# Tuning a nanobody against a GNAT acetyltransferase

The target is a GNAT family acetyltransferase from Cyanophyceae.

Target sequence: MQVTLASLEDLDEVSRLFDQYRVFYNQSSDLDAATKFLQERFQNQDSTVLIARDCDRVVGFTQLYPSFSSVSMKRVWILNDLFVDALYRKQGIAKLLMNAAEQSDLF

Starting nanobody, numbered sequentially along the chain: QVQLVESGGGLVQAGGSLRLSCAVSGRIPDNYASGWFRQAPGKEREFVATIMWVFDFTLYADSVKGRFTISRDTAKNMVFLQMNSLKIEDTALYYCAVAGGPGPIRSMLLGENLYWGQGTQVTVSS

Computed backbone of the complex, before any changes:
């Protein structure tokens, strides 16, 4: 199990999971819209996505959005989304994603 | 509608332990997060801990990390906060909370769009 920073090369697999994430929160499945949304985030660099892989399969992701603290005058990252594939839950994947985010100063 | 009732608060000496319970009416759906907040006299309510059971995910405020443990009993539809090595500054009214919309961890971290309990008092004496 390995955690990496997602890029456009990961778009199709992350989009599959992001569509499942939206369905998990009672939205209709729309893979084309999910793909377009994530493509724009990658192209505009206005989110950070970490992915967990089991061999070649993406099995979990977390997405953080940039924000700012006016008091500290710093960029901060807000954990917005966390999702693990239903078949891979309860295997510590969410913890791996969060540990990777902390080690990268994203969290 | 989700309703939350906290219990287990009380008076405890510094260094002691307490276990808070939160009974939740109805089933907490798998996509919800549960959590604990606290409010000391004269201060704003602050995040303590959250859990998303379905992902085996927990997160703690730095001030309680290593001393407090959040857990959930899905069969009993309860959420717990085990508080060890209590300090005087842990004295507060403790609230159970639930987030059910998209981004529930964000809701917990920001204290927004939450269902709240009535609170249970924890008083730590020297």
């Amino acid at each position: 199990m390995q955690v990496t920073l997602a890029s456009l090369e990961d778009l199709d697999e992350v989009s599959r999971l992001f569509d499942q994430y939206r369905v998990f929160y009672n939205q209709s499945s729309d893979l084309d819209a999910a793909t377009k949304f994530l493509q724009e985030r990658f192209q505009n660099q206005d989110s950070t996505v970490l992915i967990a892989r089991d061999c070649d399969r993406v099995v979990g992701f977390t997405q953080l959005y940039p924000s700012f603290s006016s008091v500290s005058m710093k960029r901060v990252w807000i954990l917005n989304d966390l999702f693990v594939d239903a078949l891979y839950r309860k295997q510590g994947i969410a913890k791996l994603l969060m540990n990777a985010a902390e080690q990268s100063d994203l969290f | 509608q989700v309703q939350l009732v906290e219990s287990g608060g009380g008076l405890v000496q510094a260094g002691g332990s307490l276990r808070l319970s939160c009974a939740v009416s109805g089933r907490i759906p798998d996509n919800y997060a549960s959590g604990w907040f606290r409010q000391a006299p004269g201060k704003e309510r602050e995040f303590v801990a959250t859990i998303m059971w379905v992902f085996d995910f927990t997160l703690y405020a730095d001030s309680v990390k290593g001393r407090f443990t959040i857990s959930r009993d899905t069969a009993k539809n309860m959420v717990f906060l085990q508080m060890n090595s209590l300090k005087i500054e842990d004295t507060a009214l403790y609230y159970c909370a639930v987030a059910g919309g998209p981004g529930p961890i964000r809701s917990m971290l920001l204290g927004e769009n939450l269902y709240w309990g009535q609170g249970t008092q924890v008083t730590v004496s020297s």

Every structure here, like every gain, loss or tie in binding, is computed rather than measured.

## 1. I105D

In the binder's CDR3 loop, I105 rests against the target's L79 and L82. With I105D under evaluation, the result is a far looser predicted binder than the starting design, our initial reference. No reliable pose emerges, probably because burying a charge against leucines is costly.

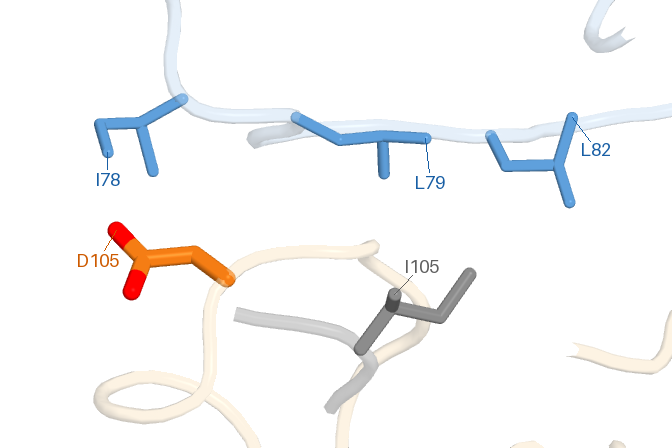
I105D overlaid on the reference pose, with the old side chain gray, the new one orange and target residues I78, L79 and L82 blue. Each close-up shows one of several predicted models, with close polar atoms joined by dashes; some don't hold up in repeat predictions, and the text doesn't count them.

## 2. P102L

P102, also in CDR3, touches the target's Y25. For the P102L variant, predicted affinity improves greatly, making it the reference. Leucine reaches Y21, R22 and Y25 along a target helix, and that wider nonpolar coverage likely helps. Elsewhere, binder V54 meets target F24, and binder R106 gains a hydrogen bond to target N80.

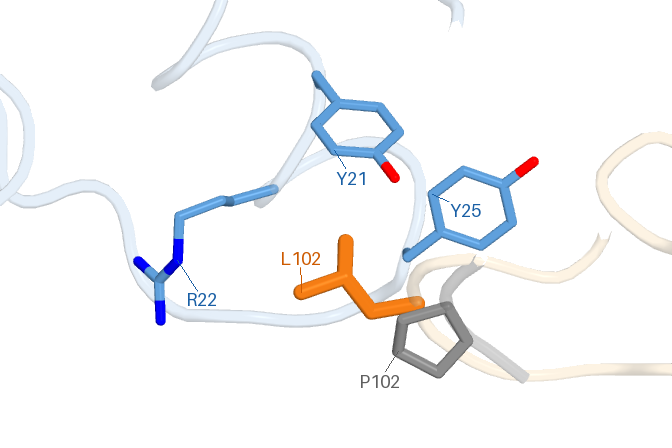
P102L beside target residues Y21, R22 and Y25.

## 3. N31G + L109R

N31 in CDR1 lies against target F24 and Y25 and hydrogen bonds to both, while L109 in CDR3 grazes target L79. If we introduce N31G + L109R, we see much looser modelled binding. Glycine keeps only the backbone bond to Y25, arginine finds no lasting partner, and binder L59 leaves target F107. Either swap could be responsible.

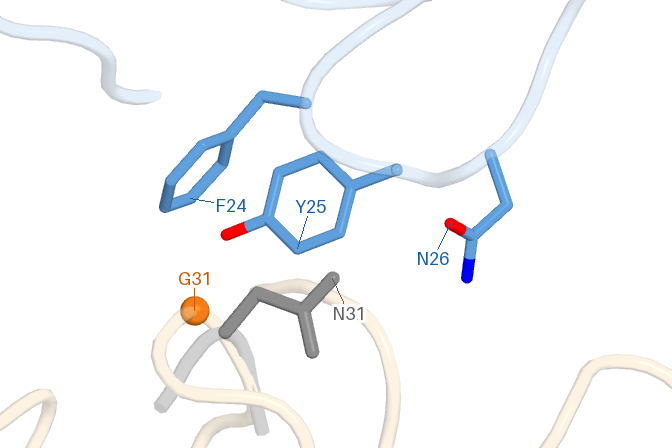
N31G beside target residues F24, Y25 and N26.

## 4. D56G

D56 in CDR2 forms a salt bridge with K90 on a target loop. Testing D56G gives a predicted binder far looser than the reference. Glycine hardly reaches K90, and binder W53 loses its backbone hydrogen bond there too, suggesting that the charge pair holds these loops together.

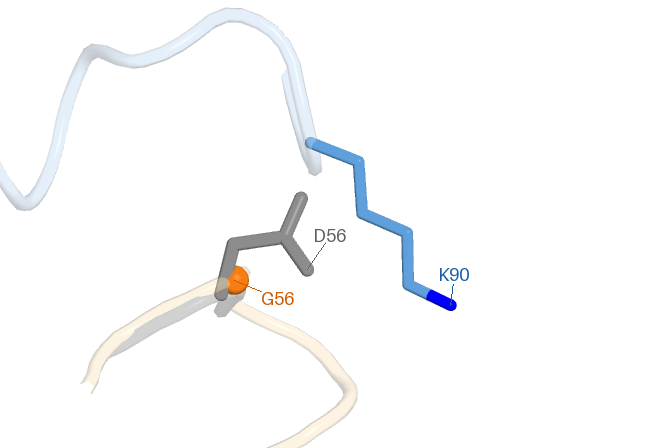
D56G beside target residue K90.

## 5. N31R + F57R

Binder N31 contacts target F24 and Y25, while F57 in CDR2 sits among target L82, A94 and M98. For N31R + F57R, computed affinity declines sharply, and the complex has no trustworthy arrangement. Arginine seems poorly suited to the greasy surroundings of position 57, though the swaps' effects cannot be separated.

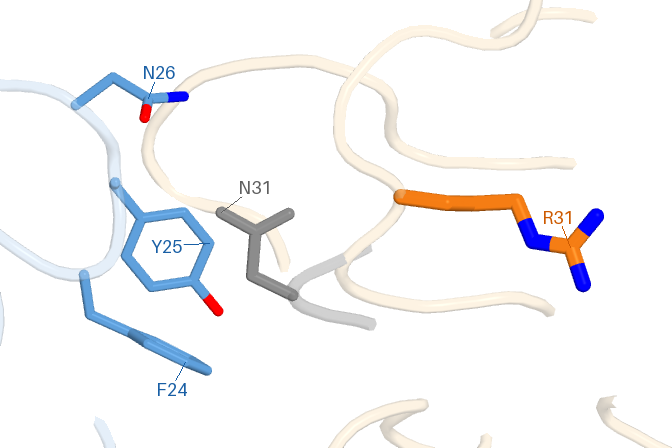
N31R overlaid on the reference pose, near target F24, Y25 and N26.

## 6. W53E + L102P

The backbone of W53 in CDR2 bonds to target K90, and binder L102 covers target Y21, R22 and Y25. Introduce W53E + L102P, and predicted binding stays about level, so the reference stands. Proline touches only Y25 and binder V54 loses target F24, but glutamate keeps the backbone bond and adds a salt bridge to K90. That gain plausibly offsets giving up the leucine.

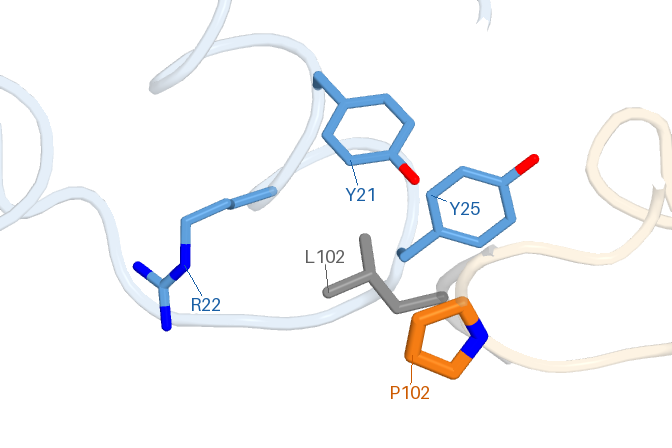
L102P beside target residues Y21, R22 and Y25.

## 7. L102G

This swap removes the binder side chain spanning target Y21, R22 and Y25. The resulting nanobody is predicted to bind far more loosely than the reference, and its placement is uncertain. Glycine offers the helix little to grip and may also make CDR3 too flexible.

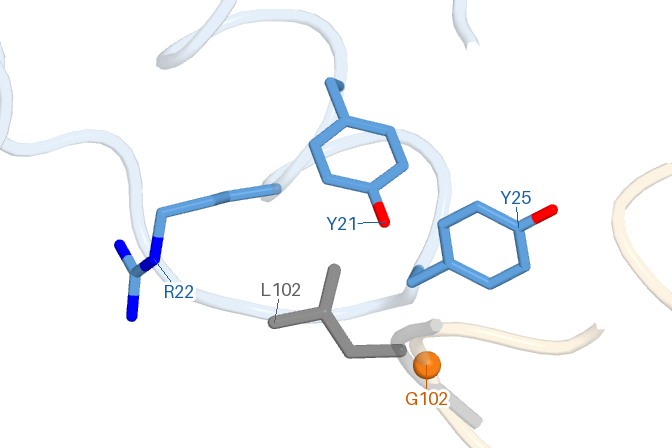
L102G overlaid on the reference pose, near target Y21, R22 and Y25.

## 8. N31K

Binder N31 leans on target F24 and Y25, hydrogen bonding to both. For the N31K variant, modelled affinity improves, and it becomes the reference. Lysine makes the same contacts as asparagine, so they do not explain the gain.

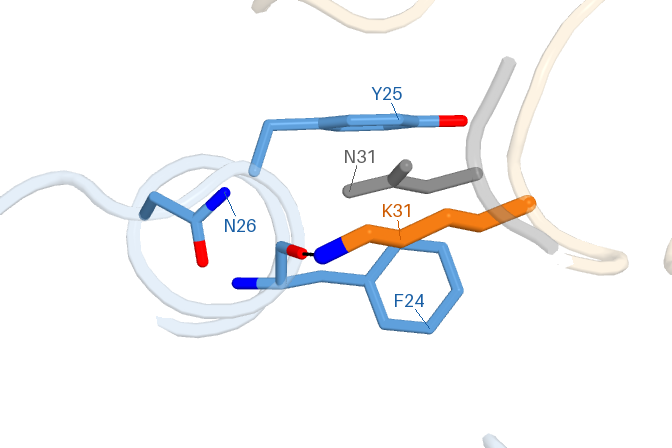
N31K beside target residues F24, Y25 and N26.

## 9. L102S

Binder L102 still lies across target Y21, R22 and Y25. If we put serine there, we can expect much looser binding. Only the Y25 contact survives, and neighbouring binder G103 loses its backbone hydrogen bond to target Y21. A small polar side chain apparently cannot cover this aromatic surface.

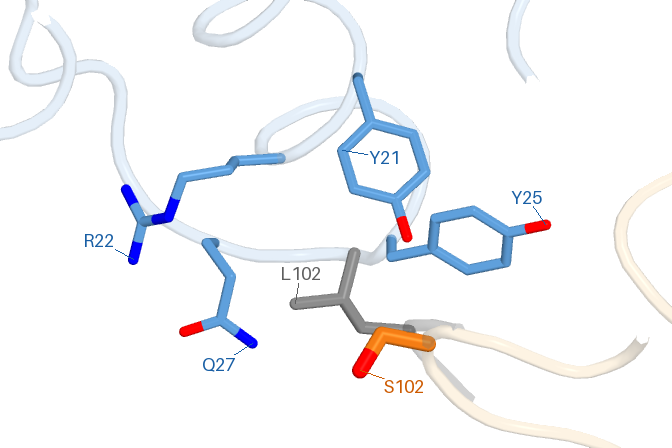
L102S beside target residues Y21, R22, Y25 and Q27.

## 10. F55W

F55 in CDR2 nestles among target F24, F83, V84 and R89. Evaluating F55W yields a far weaker predicted binder than the reference. Tryptophan keeps those neighbours and adds target L82, so the contacts do not account for the drop. Its larger ring system may strain the fit.

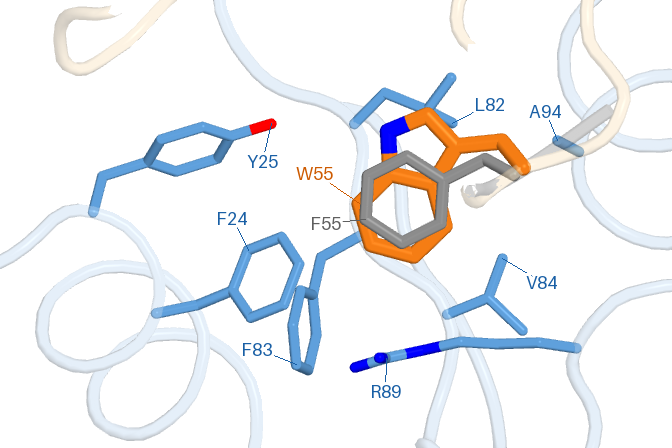
F55W among target residues including F24, L82, F83, V84 and R89.

## 11. R106T

R106 in CDR3 lies against N80 on a target strand and hydrogen bonds to it. For R106T, computed affinity falls steeply. Yet threonine bonds to both N80 and the backbone of target L79. Hydrogen bonds alone seem unable to replace arginine's reach, packing or charge.

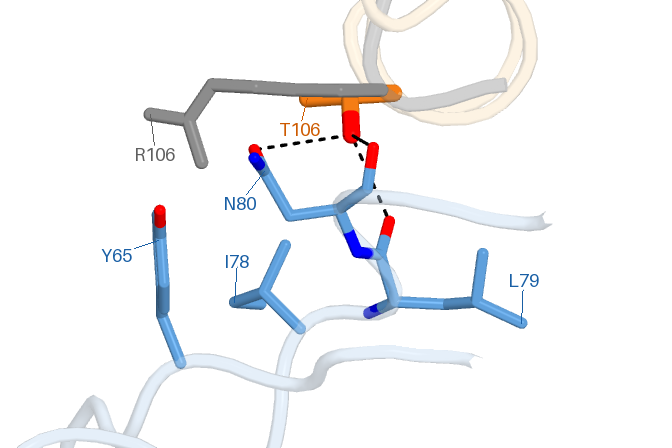
R106T beside target residues Y65, I78, L79 and N80.

## 12. F57L

Binder F57 touches target L82, A94 and M98. With F57L introduced, we see roughly steady predicted binding, and the reference is unchanged. Leucine gives up L82, binder F55 loses target F24, and the salt bridge from binder D56 to target K90 disappears. New contacts may compensate: binder L59, R106 and L109 meet target M98, I78 and F107, respectively.

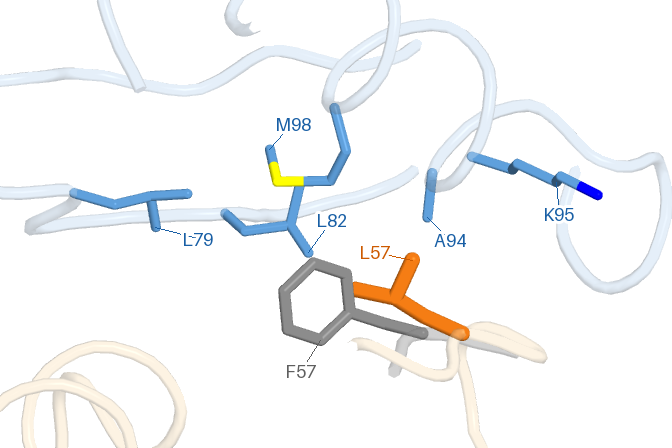
F57L beside target residues L79, L82, A94, K95 and M98.

## 13. R106M

Here methionine replaces the binder arginine that bonds to target N80. The result is a far looser modelled binder than the reference, with no dependable pose. Methionine is long but uncharged and poor at hydrogen bonding, so length alone appears insufficient.

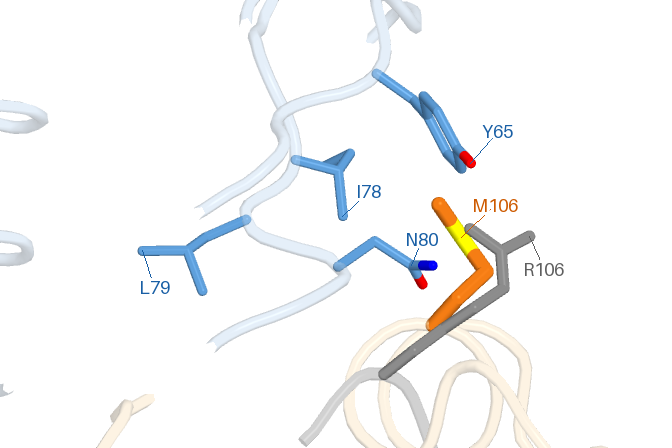
R106M with target residues Y65, I78, L79 and N80.

## 14. F55I

The ring of binder F55 meets target F24, F83, V84 and R89. For the F55I variant, predicted affinity declines. Isoleucine trades the aromatic F24 and F83 for target L82 and A94, and binder D56 loses its salt bridge to target K90. Since tryptophan also scores below phenylalanine, both shape and size probably matter.

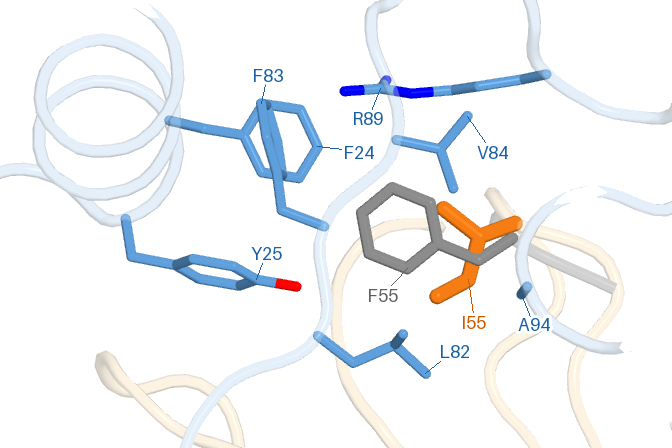
F55I among target residues including F24, L82, F83, V84, R89 and A94.

## 15. K31T + R106K

Binder K31 engages target F24 and Y25, while binder R106 holds target N80. If we make both swaps, computed binding loosens dramatically, and no clear pose remains. Keeping a positive charge at 106 is not enough in this pairing, although threonine at 31 could equally be the cause.

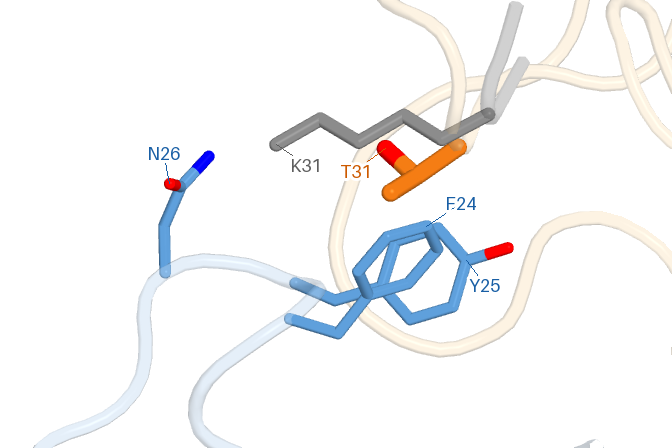
K31T overlaid on the reference pose, near target F24, Y25 and N26.

## 16. K31T + G103L

Binder K31 sits against target F24 and Y25, and the backbone of G103 in CDR3 bonds to target Y21. Testing K31T + G103L produces a far looser predicted binder than the reference, without a convincing docked position. Leucine may distort a turn that needs glycine, but K31T, shared with the previous variant, is also a suspect.

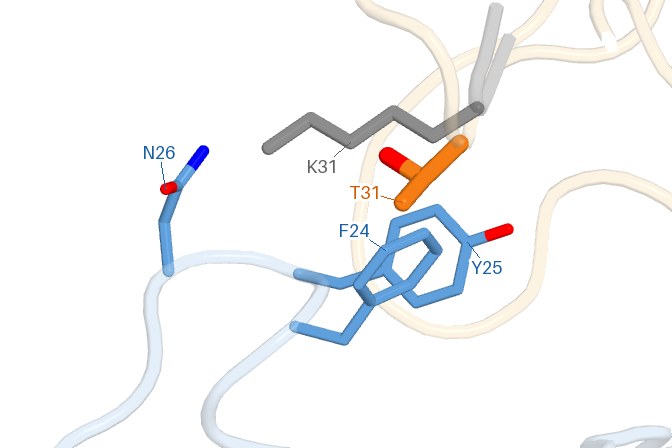
K31T from this pair overlaid on the reference pose, near target F24, Y25 and N26.

## 17. M52L + W53V

In CDR2, M52 brushes target Y25, while W53 leans on target K90 and bonds to it through the backbone. For M52L + W53V, modelled affinity improves, and the pair joins the reference. Leucine still only skims Y25, and valine keeps just the backbone bond. Binder F55 gains target L82 while binder F57 loses target A94. The loop may settle more comfortably, but neither swap can take sole credit.

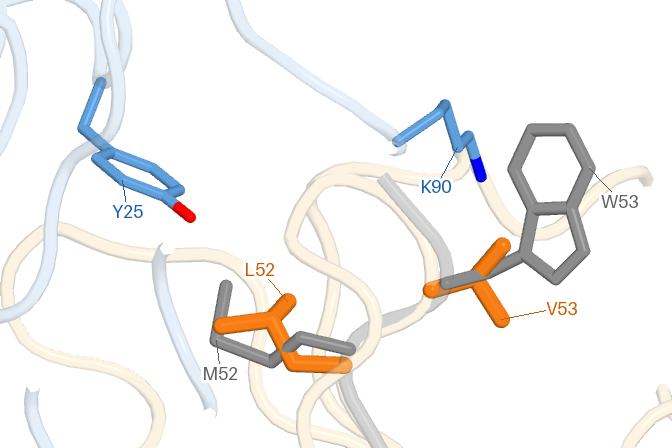
M52L and W53V beside target residues Y25 and K90.

## 18. G100A + R106N

G100 in CDR3 makes marginal contact with target Y25, and binder R106 bonds to target N80. Introduce G100A + R106N, and we see looser predicted binding. Alanine remains at the fringe, asparagine touches N80 without the hydrogen bond, and binder F57 loses a contact with target L79. The missing bond may contribute, though alanine could also alter the loop.

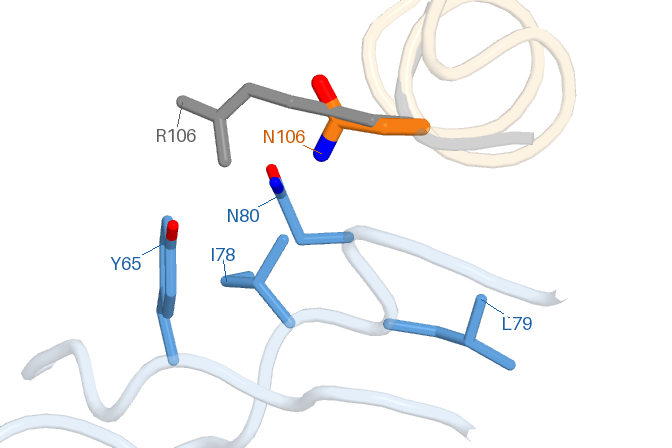
R106N beside target residues Y65, I78, L79 and N80.

## 19. D56S + F57Y

Binder D56 pairs with target K90, and binder F57 now rests on target L79, L82 and M98. With D56S + F57Y, the nanobody is expected to bind more loosely than the reference. Serine scarcely meets K90, and tyrosine loses L79. Binder V53 also drops its bond to K90, and binder I105 leaves target L82. The damage around K90 echoes D56G, but tyrosine's hydroxyl may also be unwelcome in a nonpolar patch.

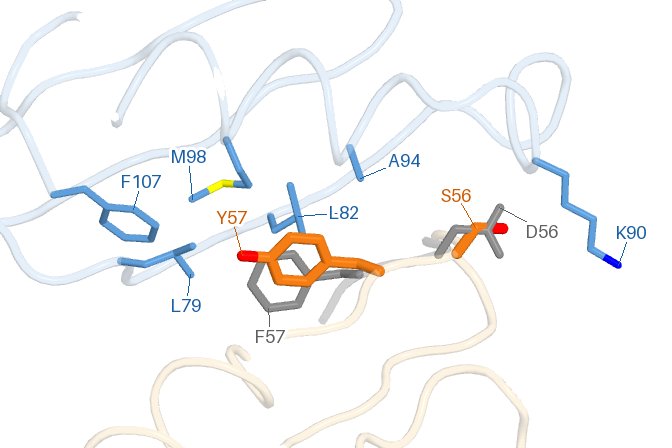
D56S and F57Y among target residues L79, L82, K90, A94, M98 and F107.

## What this target wants

The best design is variant 17, which carries N31K + M52L + W53V + P102L and is predicted to bind far more tightly than the start, with a confidently modelled interface.

Final sequence: QVQLVESGGGLVQAGGSLRLSCAVSGRIPDKYASGWFRQAPGKEREFVATILVVFDFTLYADSVKGRFTISRDTAKNMVFLQMNSLKIEDTALYYCAVAGGLGPIRSMLLGENLYWGQGTQVTVSS

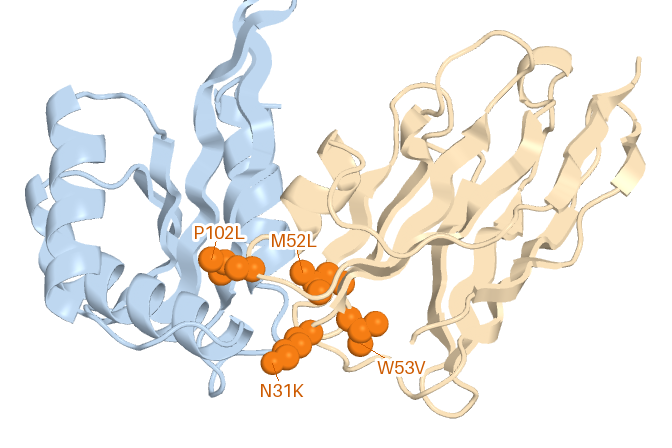
The final complex, with the target pale blue, the binder pale orange and side chains that differ from the start as orange spheres.

Along the target helix bearing Y21, F24 and Y25, the predictions favor leucine at binder position 102 over proline, serine or glycine. They also prefer lysine to asparagine at 31, for reasons the contacts leave unclear.

On the target's nonpolar surface around L79, L82, V84 and M98, they favor well-fitted hydrophobic side chains: phenylalanine at binder position 55, phenylalanine or leucine at 57, and isoleucine at 105. Among polar contacts, they favor binder D56 paired with target K90, and binder R106 bonded to target N80. Binder position 53 looks more tolerant, since tryptophan, glutamate and valine can all make its backbone bond to K90. The best design uses valine there, alongside L52.

The predictions argue against putting charge into the nonpolar patch, shrinking binder residue 102, making 55 bulkier or branched, removing the acid at 56, or trading arginine at 106 for a residue that offers only length or only hydrogen bonds.